# A minibinder against a CBS domain-containing protein

The target is a CBS domain-containing protein from Haloarculaceae.

Target sequence: MSEATVADCMTEPVLTVTADDQALDVAAAMDDQSIKSVVIVDEACQPAGILTSTDYVRMTADGVDPTEATVGEHMVTDIVTTSPDTELSRVASRMRANDISHVPVVDDENRVTGIVSATDLTVHLADD

Starting binder: SKEELAFVLKKVAAIVKKAEKIKNPKSKQIWLKNNLKELALRAAPKAAERFERILEEAGGDPEKMLSKLQEYLKELEAAYARSQ

Computed backbone of the complex, before any changes:
């Protein structure tokens, strides 16, 4: 099939973090690198969670002090992943079905290799 | 192998290029640390050992990580050129 895949438009290298990383440091990294999500990984580089700009808004609204919190304490753990060879239309459908805009990309060993976002899909379609 | 060398070279070059643009030391440390850990898991044994050594020797210092990775990048580029 010649349809474009996740590998054609995903972000790599991806910004990954560990659960012990401080929420403030990660927010600063996201801002510095102009990214809206990070994938939290375990020691085997498998996805443990995700944290997005929207999650930081929620944390702020809840009175969380990012200088005292870790990303592990606030990450979303019920995550949806995809693979590099998945067709873009399928990942777009999953984003819509799960009401999400960022999907970690994993290899056959469930290790994080990238992230694909609704913005990545939009940019790809605009350039196609 | 040549394929393994090309894979490592491409990944290291991309990681270094972005790291050089990162101003915030903590942001740079997070970027380098986690990418080096990923490469240590995915690369062939010789390259993996080098990534592990960089992580150990830098002791969390992002400038040391970057400097050592830049050294390795030059070695990879030279090795790739010889493989042509």
């Amino acid at each position: 099939m010649s349809e474009a895949t996740v590998a054609d438009c995903m972000t790599e290298p991806v910004l990954t973090v560990t659960a012990d990383d401080q929420a403030l440091d990660v927010a600063a990294a996201m801002d510095d690198q102009s990214i809206k999500s990070v994938v939290i990984v375990d020691e085997a580089c498998q996805p443990a969670g995700i944290l997005t700009s929207t999650d930081y808004v929620r944390m702020t609204a809840d009175g969380v002090d990012p200088t005292e919190a870790t990303v592990g304490e606030h990450m979303v753990t019920d995550i949806v992943t995809t693979s590099p060879d998945t067709e873009l239309s399928r990942v777009a459908s999953r984003m819509r079905a799960n009401d999400i805009s960022h999907v970690p990309v994993v290899d056959d060993e469930n290790r994080v290799t990238g992230i694909v976002s609704a913005t990545d899909l939009t940019v790809h379609l605009a350039d196609d | 192998s040549k394929e393994e060398l090309a894979f490592v070279l491409k990944k290291v070059a991309a990681i270094v290029k972005k790291a050089e643009k990162i101003k915030n030391p903590k942001s740079k440390q997070i970027w380098l640390k986690n990418n080096l850990k990923e490469l240590a898991l995915r690369a062939a044994p010789k390259a993996a050992e080098r990534f592990e050594r960089i992580l150990e020797e830098a002791g969390g210092d992002p400038e040391k990580m970057l400097s050592k990775l830049q050294e390795y990048l030059k070695e990879l580029e030279a090795a790739y050129a010889r493989s042509q």

All structures and binding outcomes here are computed, not measured.

## The second helix and the loop before it

Round 1 mutates the binder's isoleucine 15 to valine, lysine 23 to histidine and asparagine 34 to histidine: probably a neutral change. In the first helix, Val15 only grazes the target's Pro13, where isoleucine packed. Loop position 23 stays marginal. In the second helix, His34 trades a hydrogen bond to the backbone of the target's Thr16 for one to Asp21, and rests along Thr16 to Thr18. Gains and losses may cancel. The starting design remains the reference, the best design so far.

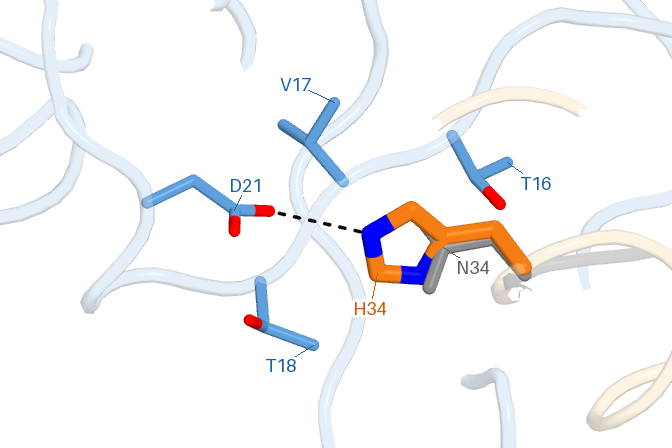
Asparagine 34 to histidine beside the target's Thr16, Val17, Thr18 and Asp21, with the old side chain gray, the new one orange and target residues blue. In every panel, a dashed line is a polar contact in that particular model; the description keeps to bonds found in a majority of the models.

In round 2, asparagine 24 to leucine yields a binder predicted to be tighter. This loop residue hardly reached the target's Asp32, whereas leucine lies against both Ala28 and Asp32. A nonpolar side chain plausibly suits the exposed carbon atoms of this target helix. The binder's Arg42 also gains a hydrogen bond to the target's Val112 backbone. Leu24 joins the reference.

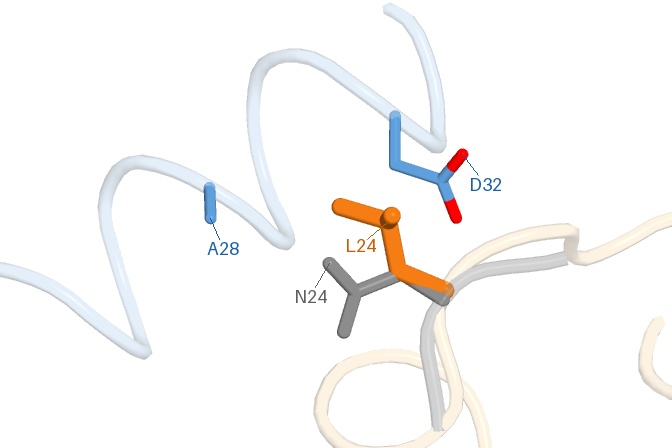
Asparagine 24 to leucine, with the target's Ala28 and Asp32.

With asparagine 34 to glutamine in round 3, modelled binding is stronger than in the reference. Glutamine keeps the amide but is one carbon longer. It hydrogen-bonds to the target's Thr16 itself, where asparagine used the backbone, and extends its packing to Val17. That reach may help, although the binder's Lys33 loses its salt bridge to the target's Asp21. Gln34 is kept.

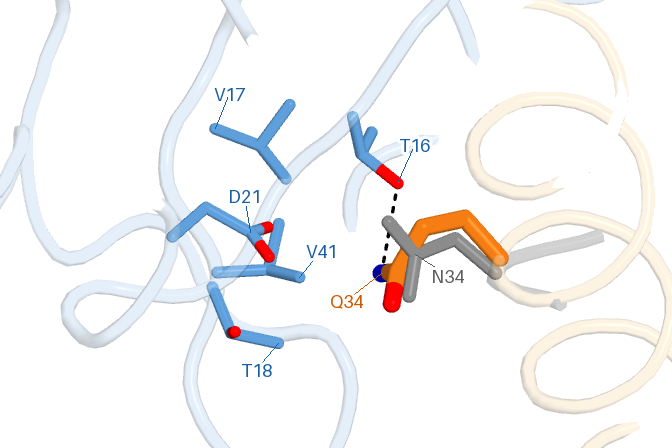
Asparagine 34 to glutamine, with the target's Thr16, Val17, Thr18, Asp21 and Val41.

Round 4 combines tryptophan 31 to phenylalanine, glutamate 38 to serine and glutamate 56 to lysine, and is predicted to be a stronger binder than the reference. In the second helix, Phe31 covers the target's Pro13 and Leu15 with a smaller ring, while Ser38 gives up glutamate's hydrogen bond to Thr16 and most of its contact with Cys45. Position 56, in the third helix, has no steady contact. The binder's Asn35 gains a hydrogen bond to the target's Val14 backbone, and Gln34 loses its own to Thr16. Smaller side chains may let the helix settle differently, but no single mutation can be credited. All three carry forward.

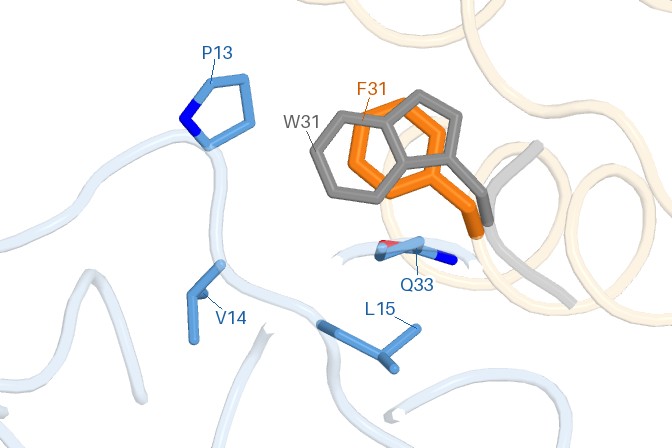
Tryptophan 31 to phenylalanine, with the target's Pro13, Val14, Leu15 and Gln33.

## The loop and binder position 31

In round 5, isoleucine 22 to asparagine, lysine 23 to tyrosine and phenylalanine 31 to tryptophan probably leave the binder holding the target far less tightly. The variant cannot be placed reliably, so its contacts are unknown. In the reference, the loop's Ile22 packs against the target's Gln33, and the Lys23 backbone bonds to Asp32. Earlier designs accommodated Trp31, which casts suspicion on the loop mutations without proving the case.

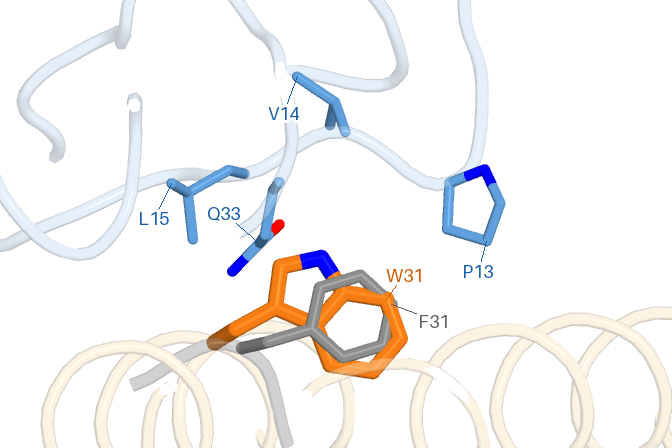
Phenylalanine 31 to tryptophan, laid onto the reference's pose, with the target's Pro13, Val14, Leu15 and Gln33.

Given isoleucine 22 to threonine, isoleucine 30 to asparagine and phenylalanine 31 to arginine in round 6, the binder will likely bind far worse. Again no dependable pose emerges. Three hydrophobic side chains become polar or charged, and arginine seems a poor partner for the target's nonpolar Pro13 and Leu15, though the effects cannot be separated.

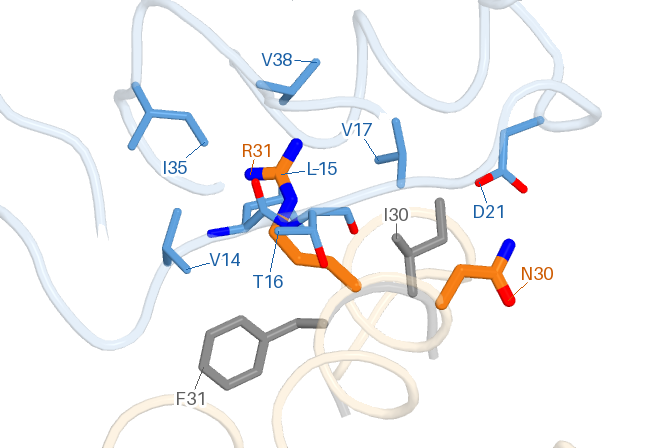
Phenylalanine 31 to arginine and isoleucine 30 to asparagine, laid onto the reference's pose, with target residues including Val14 to Val17 and Asp21.

Round 7 changes only phenylalanine 31 to tyrosine: probably a worse binder. Both rings sit on the target's Pro13 and Leu15, so the contacts do not explain the difference. One possibility is that the added hydroxyl sheds water without finding a partner. Phe31 stays.

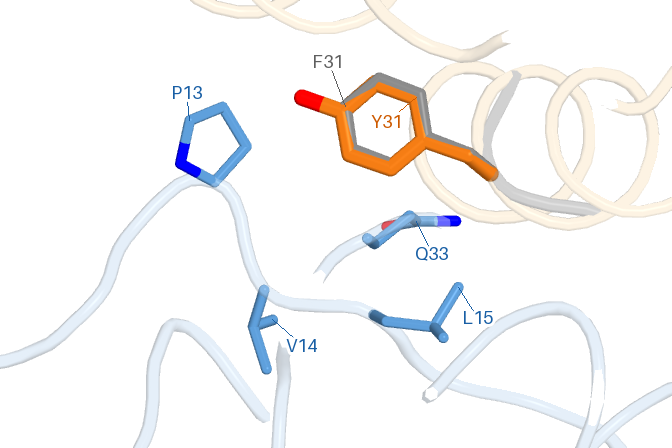
Phenylalanine 31 to tyrosine, with the target's Pro13, Val14, Leu15 and Gln33.

## Facing the target's Asp32 and Thr16

In round 8, leucine 24 to arginine, glutamine 34 to asparagine and glutamate 52 to lysine yield a predicted looser binder. Arg24 forms salt bridges with the target's Asp31 and Asp32 and bonds to the Ala28 backbone, but the binder's Lys23 and Ser27 lose hydrogen bonds to Asp32 and Gln33, respectively. Asn34 returns to the target's Thr16 backbone, and Lys52, in the third helix, has no steady contact. The new charge pairs are not enough to carry this combination, which is dropped.

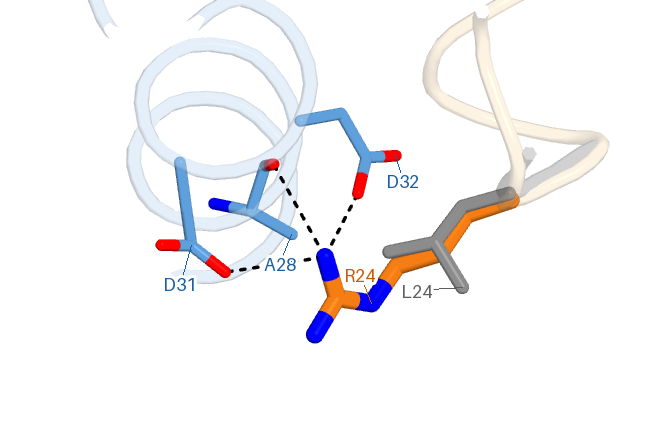
Leucine 24 to arginine, with the target's Ala28, Asp31 and Asp32.

With glutamine 34 to asparagine alone, in round 9, computed binding is much weaker than in the reference. Both residues pack on the target's Thr16, and asparagine even adds a backbone hydrogen bond, so the contacts offer no explanation. This mutation could account for the previous round's loss, so Arg24 need not be harmful.

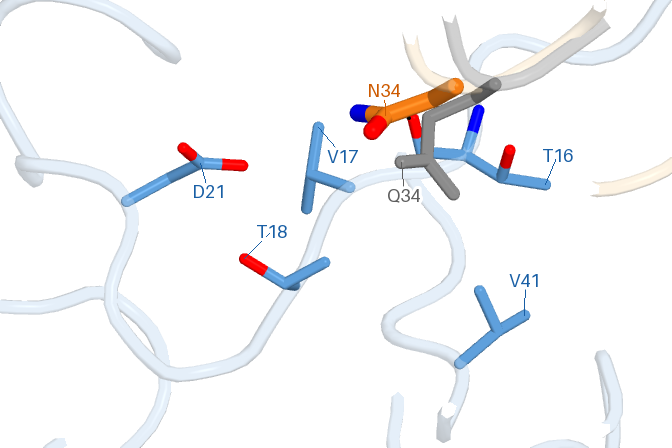
Glutamine 34 to asparagine, with the target's Thr16, Val17, Thr18, Asp21 and Val41.

## Around the target's Pro13

Round 10's variant, alanine 14 to glycine, is predicted to be a far weaker binder than the reference. The methyl group of this first-helix alanine rests on the target's Pro13, and glycine keeps no steady contact. Glycine also tends to destabilize helices, so both packing and local structure may suffer. Ala14 stays.

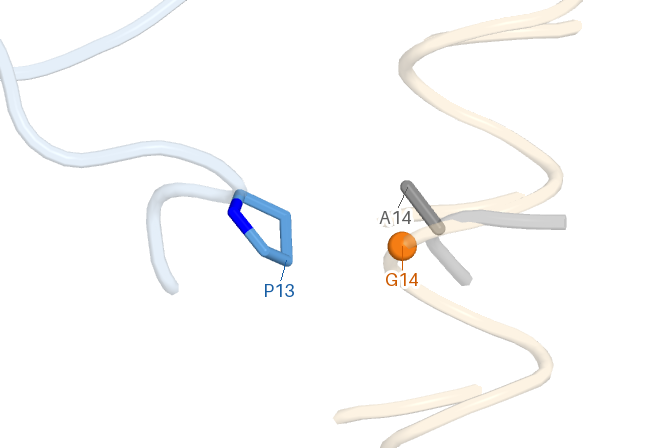
Alanine 14 to glycine, with the target's Pro13.

In round 11, isoleucine 15 to valine, alanine 40 to serine and lysine 46 to glutamate probably leave the binder gripping more tightly. Val15 packs against the target's Pro13 as isoleucine did, while positions 40 and 46, in the second and third helices, make no lasting contact. The binder's Leu24 regains the target's Ala28 and Gln34 regains its Thr16 hydrogen bond, though Arg42 loses its salt bridge to Asp107. The benefit may be indirect, and its source is not isolated. All three enter the reference.

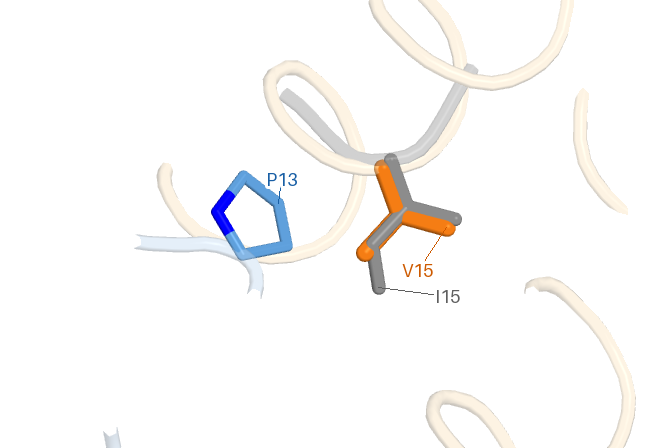
Isoleucine 15 to valine, with the target's Pro13.

## Along the second helix and its neighbours

If round 12's serine 27 to leucine, phenylalanine 31 to glutamine and leucine 41 to phenylalanine are made, the binder will likely bind far worse. No reliable placement is found. Leucine cannot reproduce Ser27's side-chain hydrogen bonding near the target's Asp32 and Gln33, and glutamine removes the ring over Pro13 and Leu15. Phenylalanine may crowd the spot where Leu41 meets the target's Ala44, Cys45 and Arg111. Any of these could contribute.

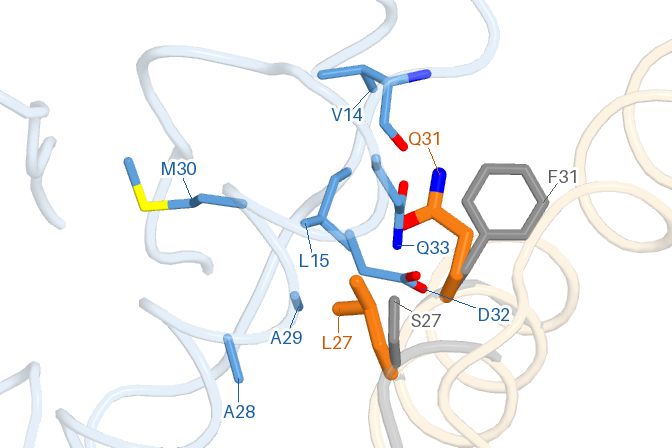
Serine 27 to leucine and phenylalanine 31 to glutamine, laid onto the reference's pose, with target residues including Leu15, Ala29, Asp32 and Gln33.

Round 13 tries glutamine 34 to asparagine on the updated reference: probably a worse binder. The hydrogen bond shifts to the backbone of the target's Thr16, and packing persists. Perhaps the shorter side chain holds the helix in a less favorable position. Gln34 stays.

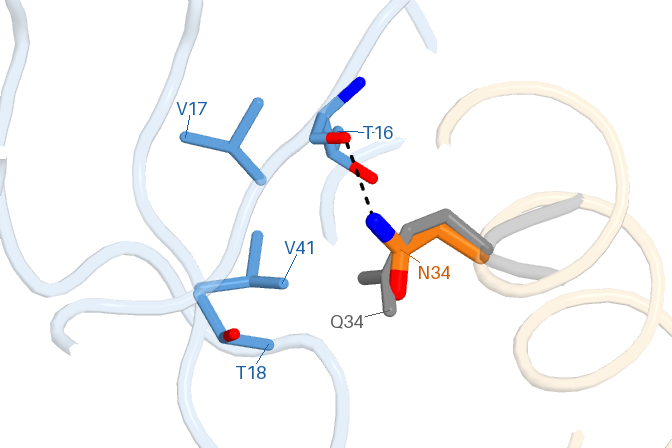
Glutamine 34 to asparagine, with the target's Thr16, Val17, Thr18 and Val41.

In round 14, alanine 14 to lysine, lysine 18 to histidine and isoleucine 22 to leucine yield a binder expected to be far looser. Lys14 keeps the target's Pro13 and adds a salt bridge to Glu12. His18, also in the first helix, moves from brushing Gln33 to packing on Pro13, and Leu22 meets Asp32 as well as Gln33. These added contacts do not explain the loss, though crowding around Pro13 is possible.

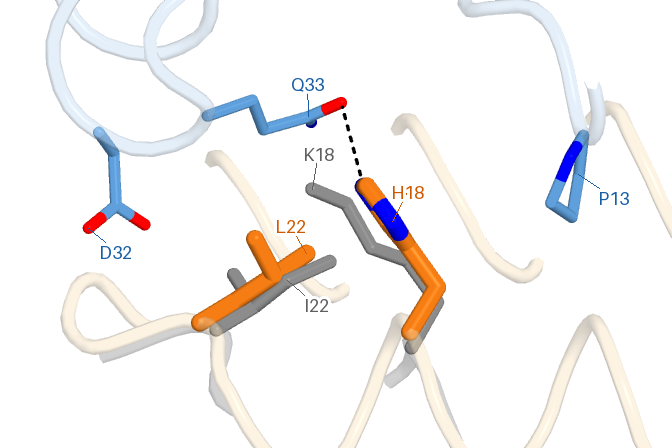
Isoleucine 22 to leucine and lysine 18 to histidine, with the target's Pro13, Asp32 and Gln33.

With arginine 42 to histidine in round 15, predicted binding is weaker than in the reference. This second-helix arginine only skims the target's Asp107, Arg111 and Thr113, whereas histidine bonds to Asp107 and packs on Arg111. Losing a positive charge near an acidic target may outweigh those contacts. Arg42 stays.

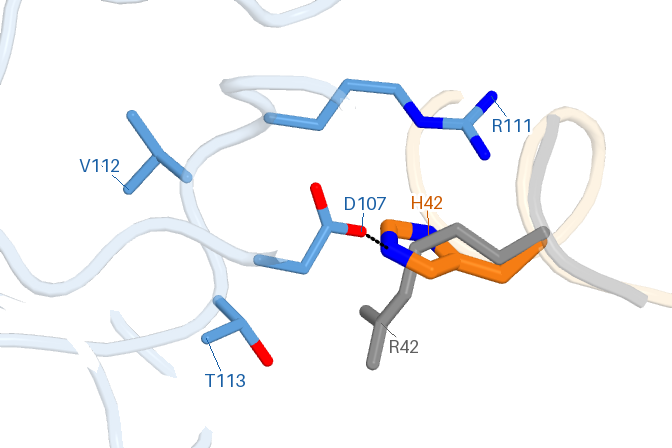
Arginine 42 to histidine, with the target's Asp107, Arg111, Val112 and Thr113.

Round 16's variant, with valine 15 to isoleucine, leucine 24 to asparagine and glutamine 34 to asparagine, is predicted to bind far more weakly than the reference. Ile15 still meets the target's Pro13, but Asn24 loses Ala28 and scarcely reaches Asp32, and Asn34 reverts to the Thr16 backbone. The binder's Phe31 also loses the target's Leu15. The result agrees with the single mutations at positions 24 and 34.

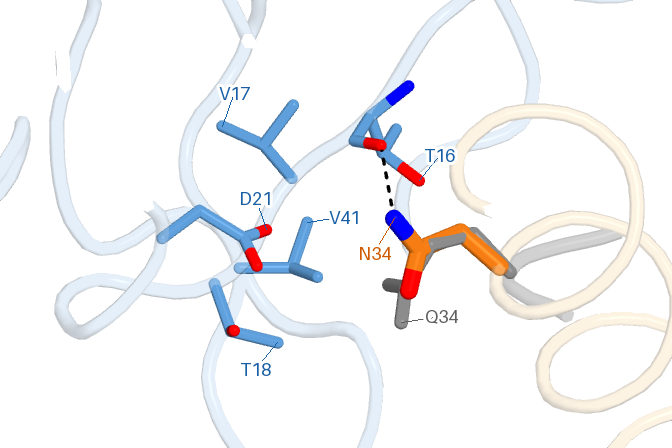
Glutamine 34 to asparagine, with the target's Thr16, Val17, Thr18, Asp21 and Val41.

## What the target wants from a binder

The best design is the one from round 11, with a confidently modelled interface and far better predicted binding than the start.

Final binder: SKEELAFVLKKVAAVVKKAEKIKLPKSKQIFLKQNLKSLSLRAAPEAAERFERILKEAGGDPEKMLSKLQEYLKELEAAYARSQ

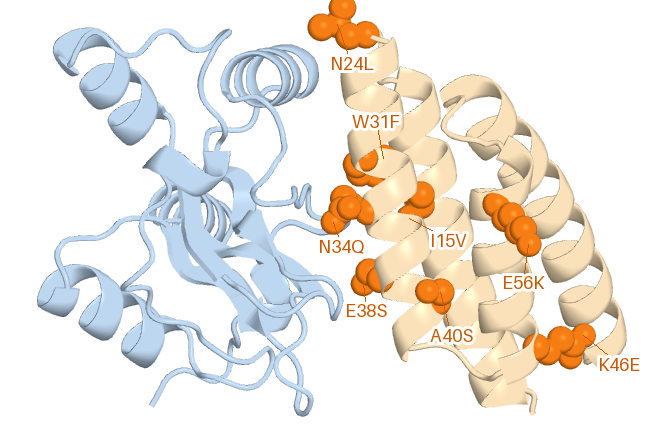
The final complex, with the target pale blue, the binder pale orange and side chains that differ from the start as orange spheres.

The predictions favor compact nonpolar cover for the target's Pro13 and Leu15: alanine over glycine at binder position 14, phenylalanine over tyrosine at 31, and valine or isoleucine at 15. They favor leucine over asparagine at 24, against the target's Ala28 and Asp32, glutamine over asparagine at 34, against Thr16, and arginine over histidine at 42.

The binder's Ile22 and Ser27, by the target's Gln33, and Leu41, by Ala44, Cys45 and Arg111, also carry the modelled interface. They were changed only in combinations, all predicted to be much worse, so keeping them is prudent. The predictions argue against polar groups at position 31, and against assuming that an extra salt bridge or hydrogen bond makes a tighter binder.